# Reshaping a minibinder for an archaeal ZPR1-type protein

The starting design is a 94-residue minibinder that rests its first two helices against a site made largely of strands. Its target is a zinc finger ZPR1-type domain-containing protein from Archaea.

Target sequence: MPVRFNTCPHCDSKIIFEIENEDIDSKQYPAPVYIKCKSCNKVSTFYVDSLFRVSYKELEKKPGAIKTLETR

Starting design: SEKARLAKIAEDAYDNLVEAKKINDGKLTVKNAKYAVIDVADQNGVSEKKVADLAGEGAKENGKDPDKMAKALKKIVDGVDEEEAVEDINDVLD

In silico complex, binder last:
Amino acid sequence: MPVRFNTCPHCDSKIIFEIENEDIDSKQYPAPVYIKCKSCNKVSTFYVDSLFRVSYKELEKKPGAIKTLETR
Amino acid sequence: SEKARLAKIAEDAYDNLVEAKKINDGKLTVKNAKYAVIDVADQNGVSEKKVADLAGEGAKENGKDPDKMAKALKKIVDGVDEEEAVEDINDVLD
């Protein structure tokens, strides 16, 4: 199960999240997933490719994600 | 400054390896070492091999062996002797 390393777009804290195929809707890529930052408790939208790499991220909770992953 | 930027990348790469070891019961895996390097490389627009060298600098800043870290991570990046390499990284971090 891959872990991904990034930064929270709200607070710039270091974040780690685990992501699997069932966490995303694979009908279109890059696919959105909601990330809830453990440090600031805010939710952002991360867009991932089929290898779960982050293509880009948005501050706002954009439509299309089917799951919210909490950072570790 | 460029020096400050490289120091930040070095710190991030080293910290990713520490956290990857921590979340897997104190044992860094080949797969998680790869993601720790890949993600820093992608976020900062630098090569994975540059990240391996910078992780060595991060190890040095934390009182660890920089050459052993950088050499082992380059093996991980190259896909060569990966299980031996990750054992070396675990030794550096212990």

On binder helix 1, Asp12 and Asp15 form salt bridges with target Lys14, Asn16 and Ala20 touch target Phe5, Glu19 meets target Ile16, and Ile23 lies against target Val3 and Arg72. On helix 2, Asn32, Tyr35, Ala36, Asp39 and Gln43 follow the target from Pro2 to Asn6.

Every verdict on binding, like every structure, comes from a computed prediction rather than a measurement. Each mutant is made from and compared with the reference, the best design so far. Residues belong to the binder unless marked as the target's.

## Mutant 1

Problem: What happens on changing isoleucine 23 to valine?

Solution: Predicted binding is stronger, and this mutant becomes the reference. Valine, one carbon smaller, still reaches target Val3 and Arg72. Elsewhere, Glu19 gains contact with target Phe5, while Asn32 meets target Pro2 and hydrogen-bonds to the backbone of target Val3. The smaller side chain may let both helices settle more closely.

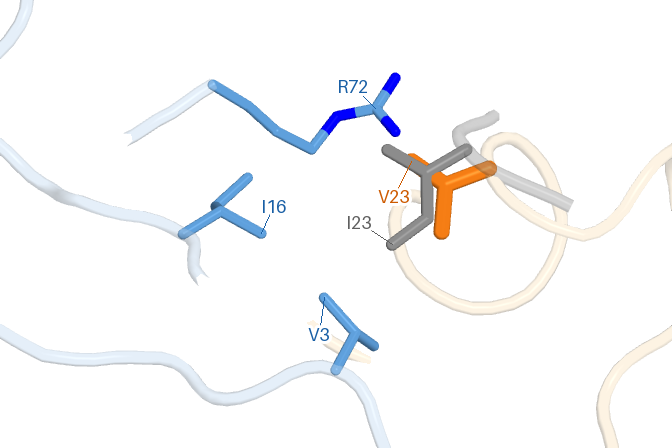
Isoleucine 23 (gray) to valine (orange), with target Val3, Ile16 and Arg72 in blue. Here and below, any dashes link polar atoms that lie close in one sampled model; the discussion ignores those that don't recur across predictions.

## Mutant 2

Problem: What comes of pairing asparagine 16 to phenylalanine with valine 23 to aspartate?

Solution: Predicted binding is about the same, so the reference stays. Phe16 extends the old contact with target Phe5 to target Asn6 and Lys14. Asp23 trades target Val3 for target Ile16 and forms a salt bridge with target Arg72, but Glu19 leaves target Phe5 and Ile16. Gains and losses may cancel.

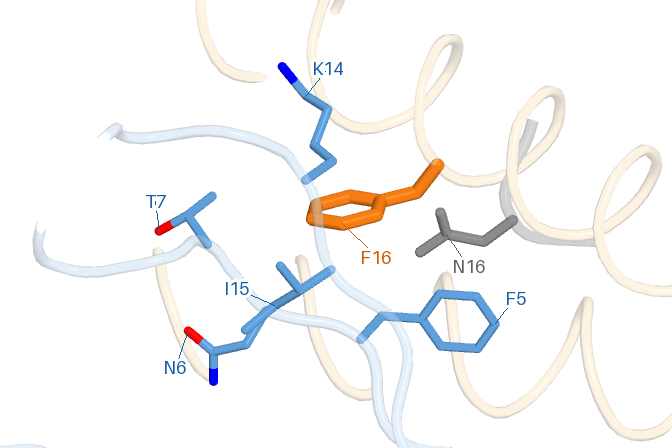
Asparagine 16 to phenylalanine, with target Phe5, Asn6 and Lys14.

## Mutant 3

Problem: How does aspartate 39 to asparagine fare?

Solution: The mutant is predicted to bind more weakly and is set aside. The neutral amide keeps a hydrogen bond to the target backbone at Phe5 and adds one at target Val3, but the salt bridge with target Arg4 disappears and the binder shifts. Hydrogen bonding apparently cannot replace the charge.

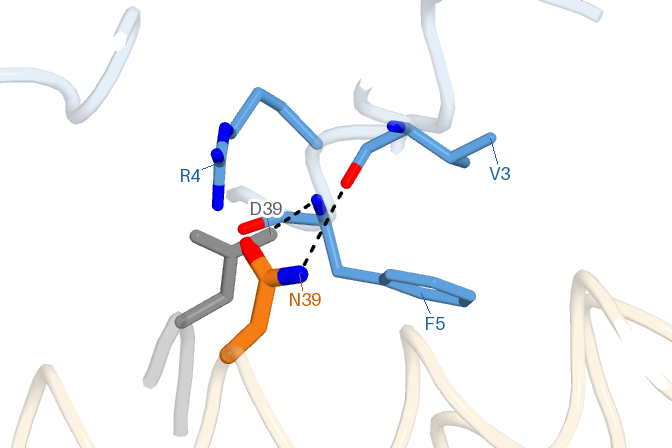
Aspartate 39 to asparagine, with target Val3, Arg4 and Phe5.

## Mutant 4

Problem: What does asparagine 32 to isoleucine do on helix 2?

Solution: The predicted effect is negative, and the reference stands. Asn32 touches target Pro2 and hydrogen-bonds to the backbone of target Val3. Isoleucine's side chain cannot make that bond and only grazes target Arg72. The binder moves, breaking the salt bridge from Asp12 to target Lys14, which may be the greater cost.

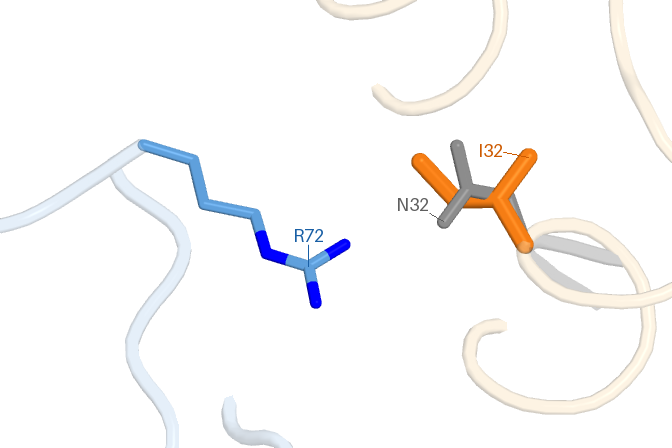
Asparagine 32 to isoleucine near target Arg72, with the old binder laid onto the new pose.

## Mutant 5

Problem: What follows from asparagine 32 to alanine together with aspartate 94 to serine?

Solution: This mutant is predicted to bind more tightly, and both substitutions enter the reference. Ala32 gives up asparagine's contacts and just brushes target Phe5. As the binder repositions, Asn16 hydrogen-bonds to target Lys14, Glu19 leans on that lysine, and Lys31 bonds to the backbone of target Met1. Position 94, in a loop, has no lasting target contact before or after. A small residue at 32 plausibly permits the new fit, but neither substitution is tested alone.

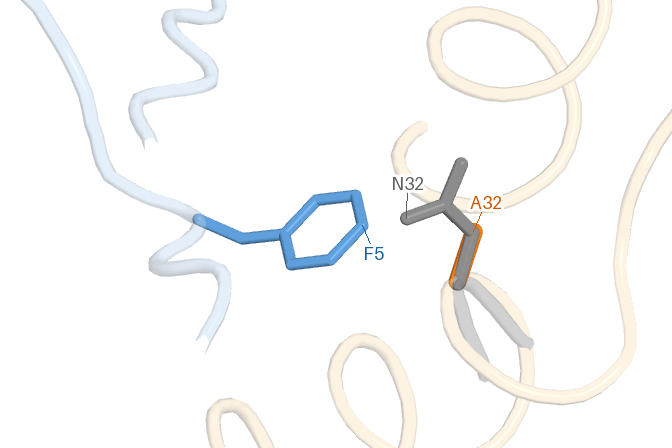
Asparagine 32 to alanine near target Phe5, with the old binder laid onto the new pose.

## Mutant 6

Problem: What is the effect of aspartate 12 to tyrosine?

Solution: Predicted binding is far weaker, so Asp12 stays. It holds target Lys14 through a salt bridge and a backbone hydrogen bond, whereas the mutant cannot be reliably placed on the target. A bulky, neutral ring is probably a poor partner for the lysine's positive tip.

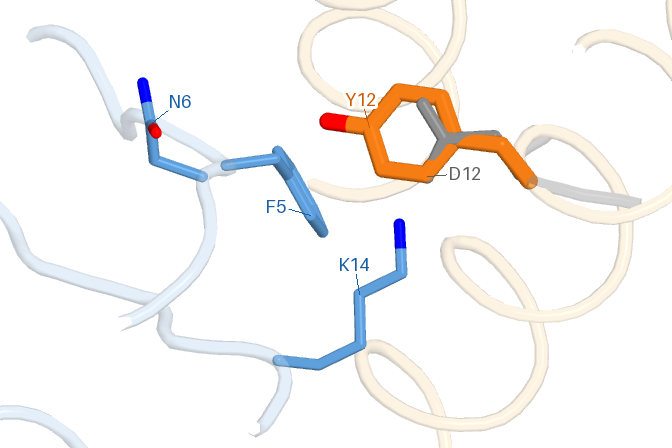
Aspartate 12 to tyrosine, laid onto the earlier design's pose, with target Phe5, Asn6 and Lys14.

## Mutant 7

Problem: How do aspartate 12 to tryptophan and asparagine 16 to methionine fare together?

Solution: The predicted effect is strongly negative, and neither is kept. Both original residues make polar contacts with target Lys14, which these largely nonpolar replacements are unlikely to reproduce. No dependable bound arrangement emerges, and the loss cannot be divided between them.

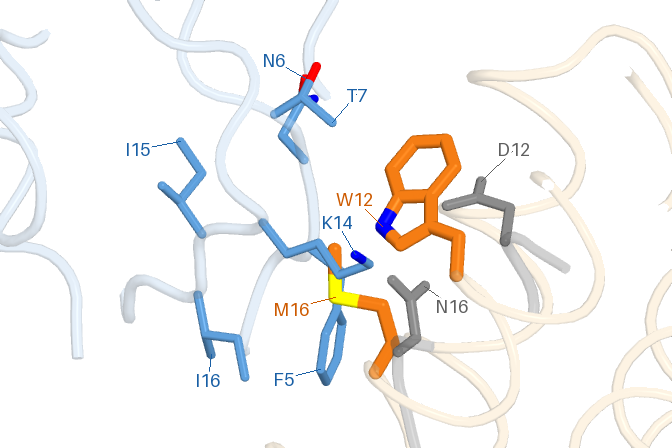
Aspartate 12 to tryptophan and asparagine 16 to methionine, with target Phe5, Asn6, Lys14 and Ile16.

## Mutant 8

Problem: What results from alanine 36 to valine?

Solution: Predicted binding weakens, and alanine is retained. Either side chain touches target Phe5, but with valine Lys31 loses its hydrogen bond to target Met1, Glu19 leaves target Lys14, and Tyr35 leaves target Val3. Other contacts form, including Glu19 with target Phe5, yet the added bulk seems to disturb a close fit.

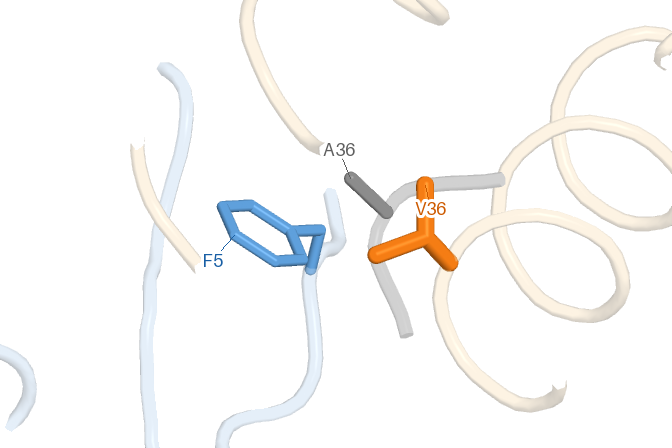
Alanine 36 to valine, beside target Phe5.

## Mutant 9

Problem: What about tyrosine 35 to aspartate with valine 80 to glutamate?

Solution: The predicted effect is roughly neutral, leaving the reference unchanged. Tyr35 spreads across the target from Pro2 to Phe5. Asp35 covers less, but forms a salt bridge with target Arg4 and a hydrogen bond to the backbone of target Val3, which may compensate. Loop position 80 has no consistent target contact in either form.

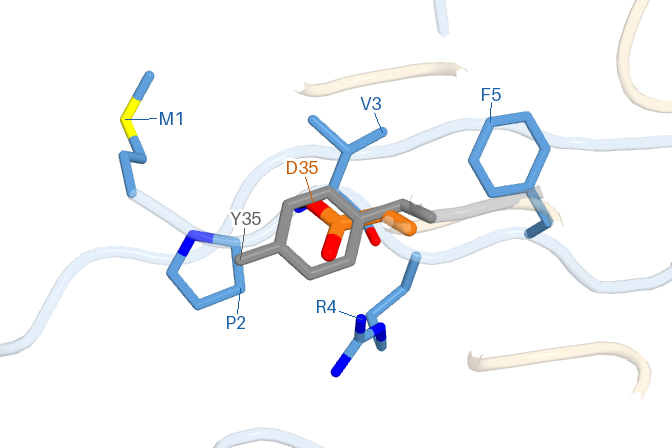
Tyrosine 35 to aspartate, with the target from Met1 to Phe5.

## Mutant 10

Problem: What happens with valine 23 to tryptophan plus lysine 31 to leucine?

Solution: The pair is predicted to bind far more weakly and is dropped. Val23 touches only target Arg72, while tryptophan also reaches target Val3, Ile16, Phe17 and Glu18. Leu31 meets target Pro2 but lacks lysine's hydrogen bond to target Met1, and Tyr35 and Asp39 lose some packing. The large ring, the lost bond or both may unsettle helix 2, so broader contact at one position is no guarantee of a better interface.

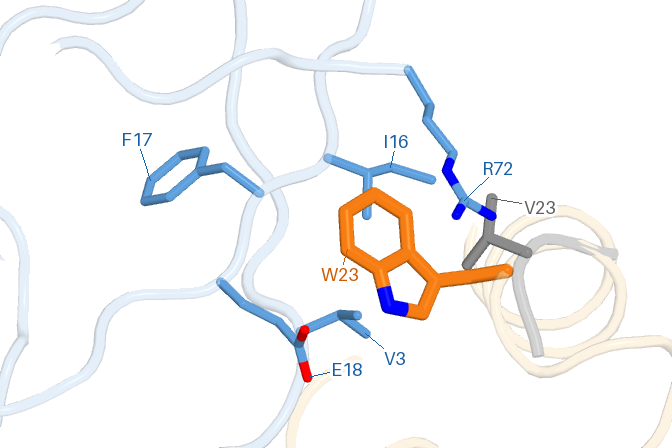
Valine 23 to tryptophan, with target Val3, Ile16, Phe17, Glu18 and Arg72 and the old binder laid onto the new pose.

## Mutant 11

Problem: How does the design respond to asparagine 16 to isoleucine and alanine 36 to isoleucine?

Solution: Predicted binding falls steeply, and the reference holds. Both positions face target Phe5, and Asn16 also hydrogen-bonds to target Lys14. The mutant has no trustworthy placement. Branched side chains may crowd the target's ring, as mutant 8 suggests for position 36, though neither substitution is isolated here.

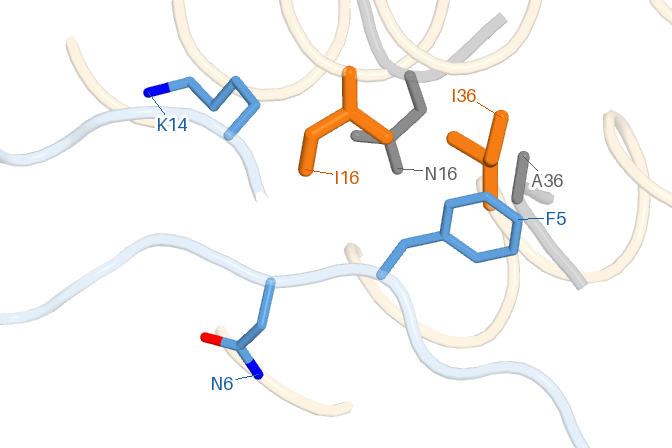
Asparagine 16 and alanine 36, each to isoleucine, with target Phe5, Asn6 and Lys14.

## Mutant 12

Problem: What does aspartate 15 to alanine do on helix 1?

Solution: It has a large negative predicted effect and is discarded. Asp15 makes only glancing contact with target Lys14 in the reference, yet without it the binder's position becomes uncertain. The contacts do not explain so large a loss; longer-range attraction to the lysine is one possibility.

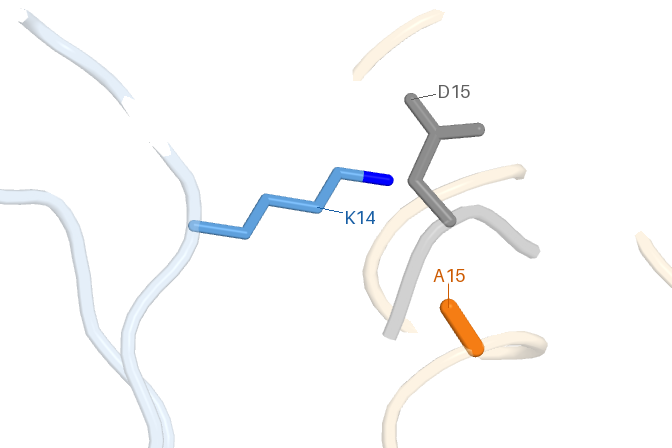
Aspartate 15 to alanine, beside target Lys14.

## Mutant 13

Problem: How does aspartate 39 to asparagine fare in the present reference?

Solution: Predicted binding is far weaker, and aspartate remains. Asp39 lies against target Arg4 and Phe5, pairing with the arginine's charge and bonding to the phenylalanine's backbone. Unlike mutant 3, this mutant finds no convincing bound position, so the present fit may depend even more on that charge.

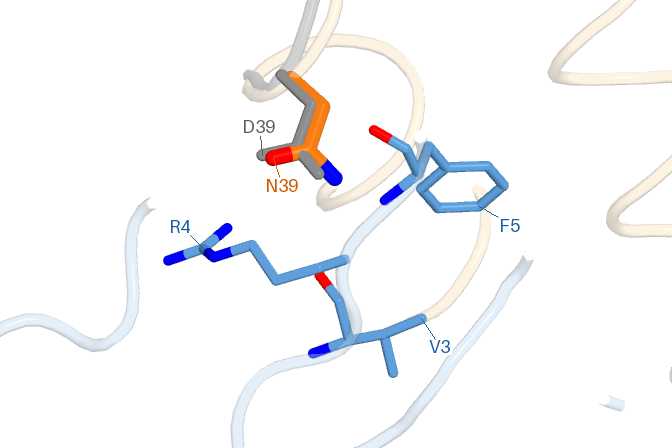
Aspartate 39 to asparagine, laid onto the earlier design's pose, with target Val3, Arg4 and Phe5.

## Mutant 14

Problem: What follows from aspartate 12 to threonine?

Solution: The mutant is predicted to bind much more weakly and is not adopted. Threonine scarcely reaches target Lys14, and the salt bridge is gone. Asn16 also loses its hydrogen bond to that lysine, and Glu19 its packing there, although Asp15 gains contact. Because threonine is small, bulk alone seems unlikely to explain the losses at position 12.

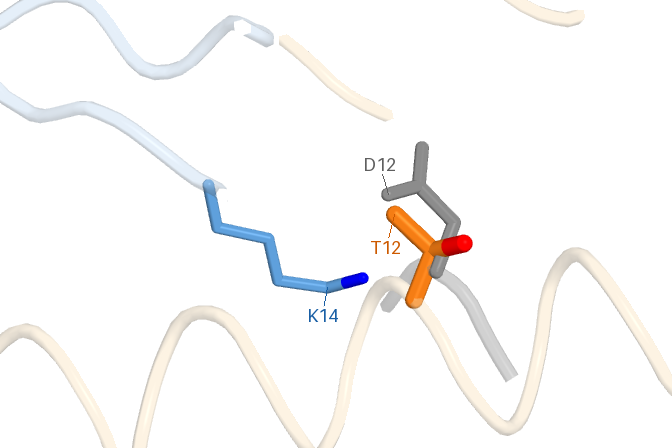
Aspartate 12 to threonine, beside target Lys14.

## Mutant 15

Problem: What comes of aspartate 12 to glutamate combined with aspartate 39 to histidine?

Solution: The predicted effect is sharply negative, and both aspartates stay. They normally pair with target Lys14 and Arg4, respectively, but this mutant yields no reliable complex. Glutamate keeps the charge with a longer reach, while histidine removes it. The change at 39 could account for the loss, so glutamate's own effect remains unknown.

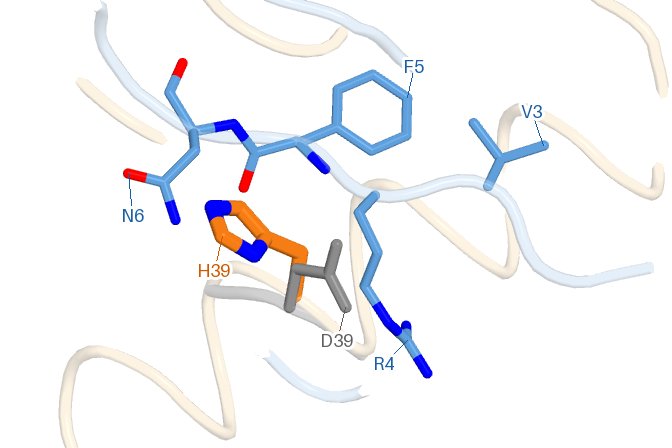
Aspartate 39 to histidine, laid onto the earlier design's pose, with the target from Val3 to Asn6.

## Mutant 16

Problem: What is the effect of aspartate 39 to tyrosine?

Solution: Much weaker binding is predicted, and the reference is kept. Tyrosine cannot form aspartate's salt bridge with target Arg4, and its ring may obstruct the approach to the backbone of target Phe5. Where this mutant would sit is unresolved.

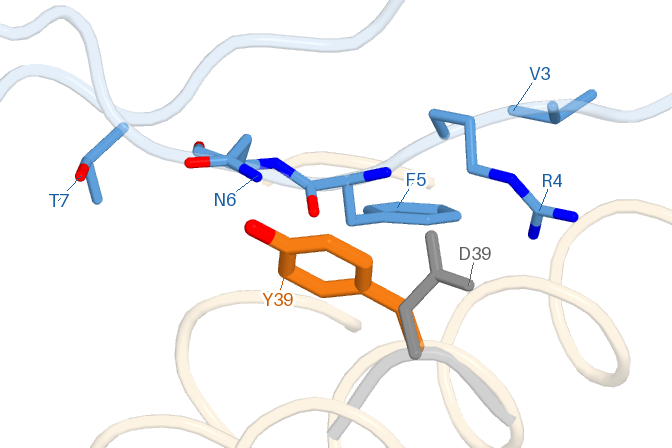
Aspartate 39 to tyrosine, laid onto the earlier design's pose, with the target from Val3 to Thr7.

## Mutant 17

Problem: What does asparagine 16 to phenylalanine do alone?

Solution: The predicted effect is positive, and the mutant becomes the reference. Phe16 gives up the hydrogen bond to target Lys14 but lies against target Phe5, Asn6 and Lys14, while Asp12 and Asp15 gain packing on that lysine. An aromatic ring plausibly suits both the target's ring and the lysine's hydrocarbon stem. In mutant 2, Asp23 or the different background may have masked this benefit.

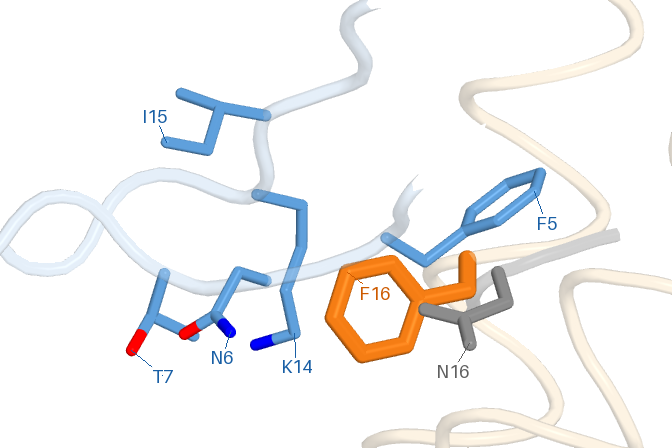
Asparagine 16 to phenylalanine, with target Phe5, Asn6, Thr7, Lys14 and Ile15.

## What this target wants

Mutant 17 is the best design overall, with far stronger predicted binding than the start and a confidently modelled interface. It carries asparagine 16 to phenylalanine, isoleucine 23 to valine, asparagine 32 to alanine and aspartate 94 to serine.

Final design: SEKARLAKIAEDAYDFLVEAKKVNDGKLTVKAAKYAVIDVADQNGVSEKKVADLAGEGAKENGKDPDKMAKALKKIVDGVDEEEAVEDINDVLS

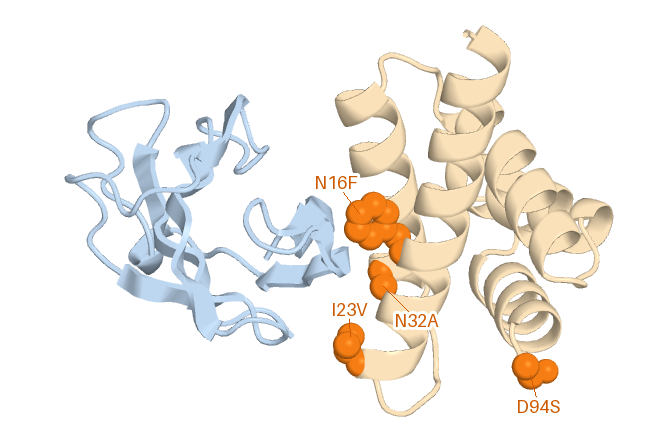
The final complex, with the target pale blue, the binder pale orange and side chains that differ from the start as orange spheres.

The predictions favor acidic anchors flanking a nonpolar center. Asp12 pairs with target Lys14, supported by Asp15, while Asp39 engages target Arg4 and the backbone of target Phe5. Between them, target Phe5 is best served by an aromatic ring at 16 and a small alanine at 36. Ala20, Gln43 and Glu19, which forms a salt bridge with target Lys38 in the final model, also make contact but are never varied.

Toward the edge, the predictions prefer valine to isoleucine at 23, and the best design has alanine at 32 and a lysine at 31 that reaches the target backbone. Position 35 appears to accept either aromatic packing or an acidic partner for target Arg4. The changes they disfavor are removing the charge at 12, 15 or 39, placing branched nonpolar side chains at 32 or 36, and combining tryptophan at 23 with leucine at 31.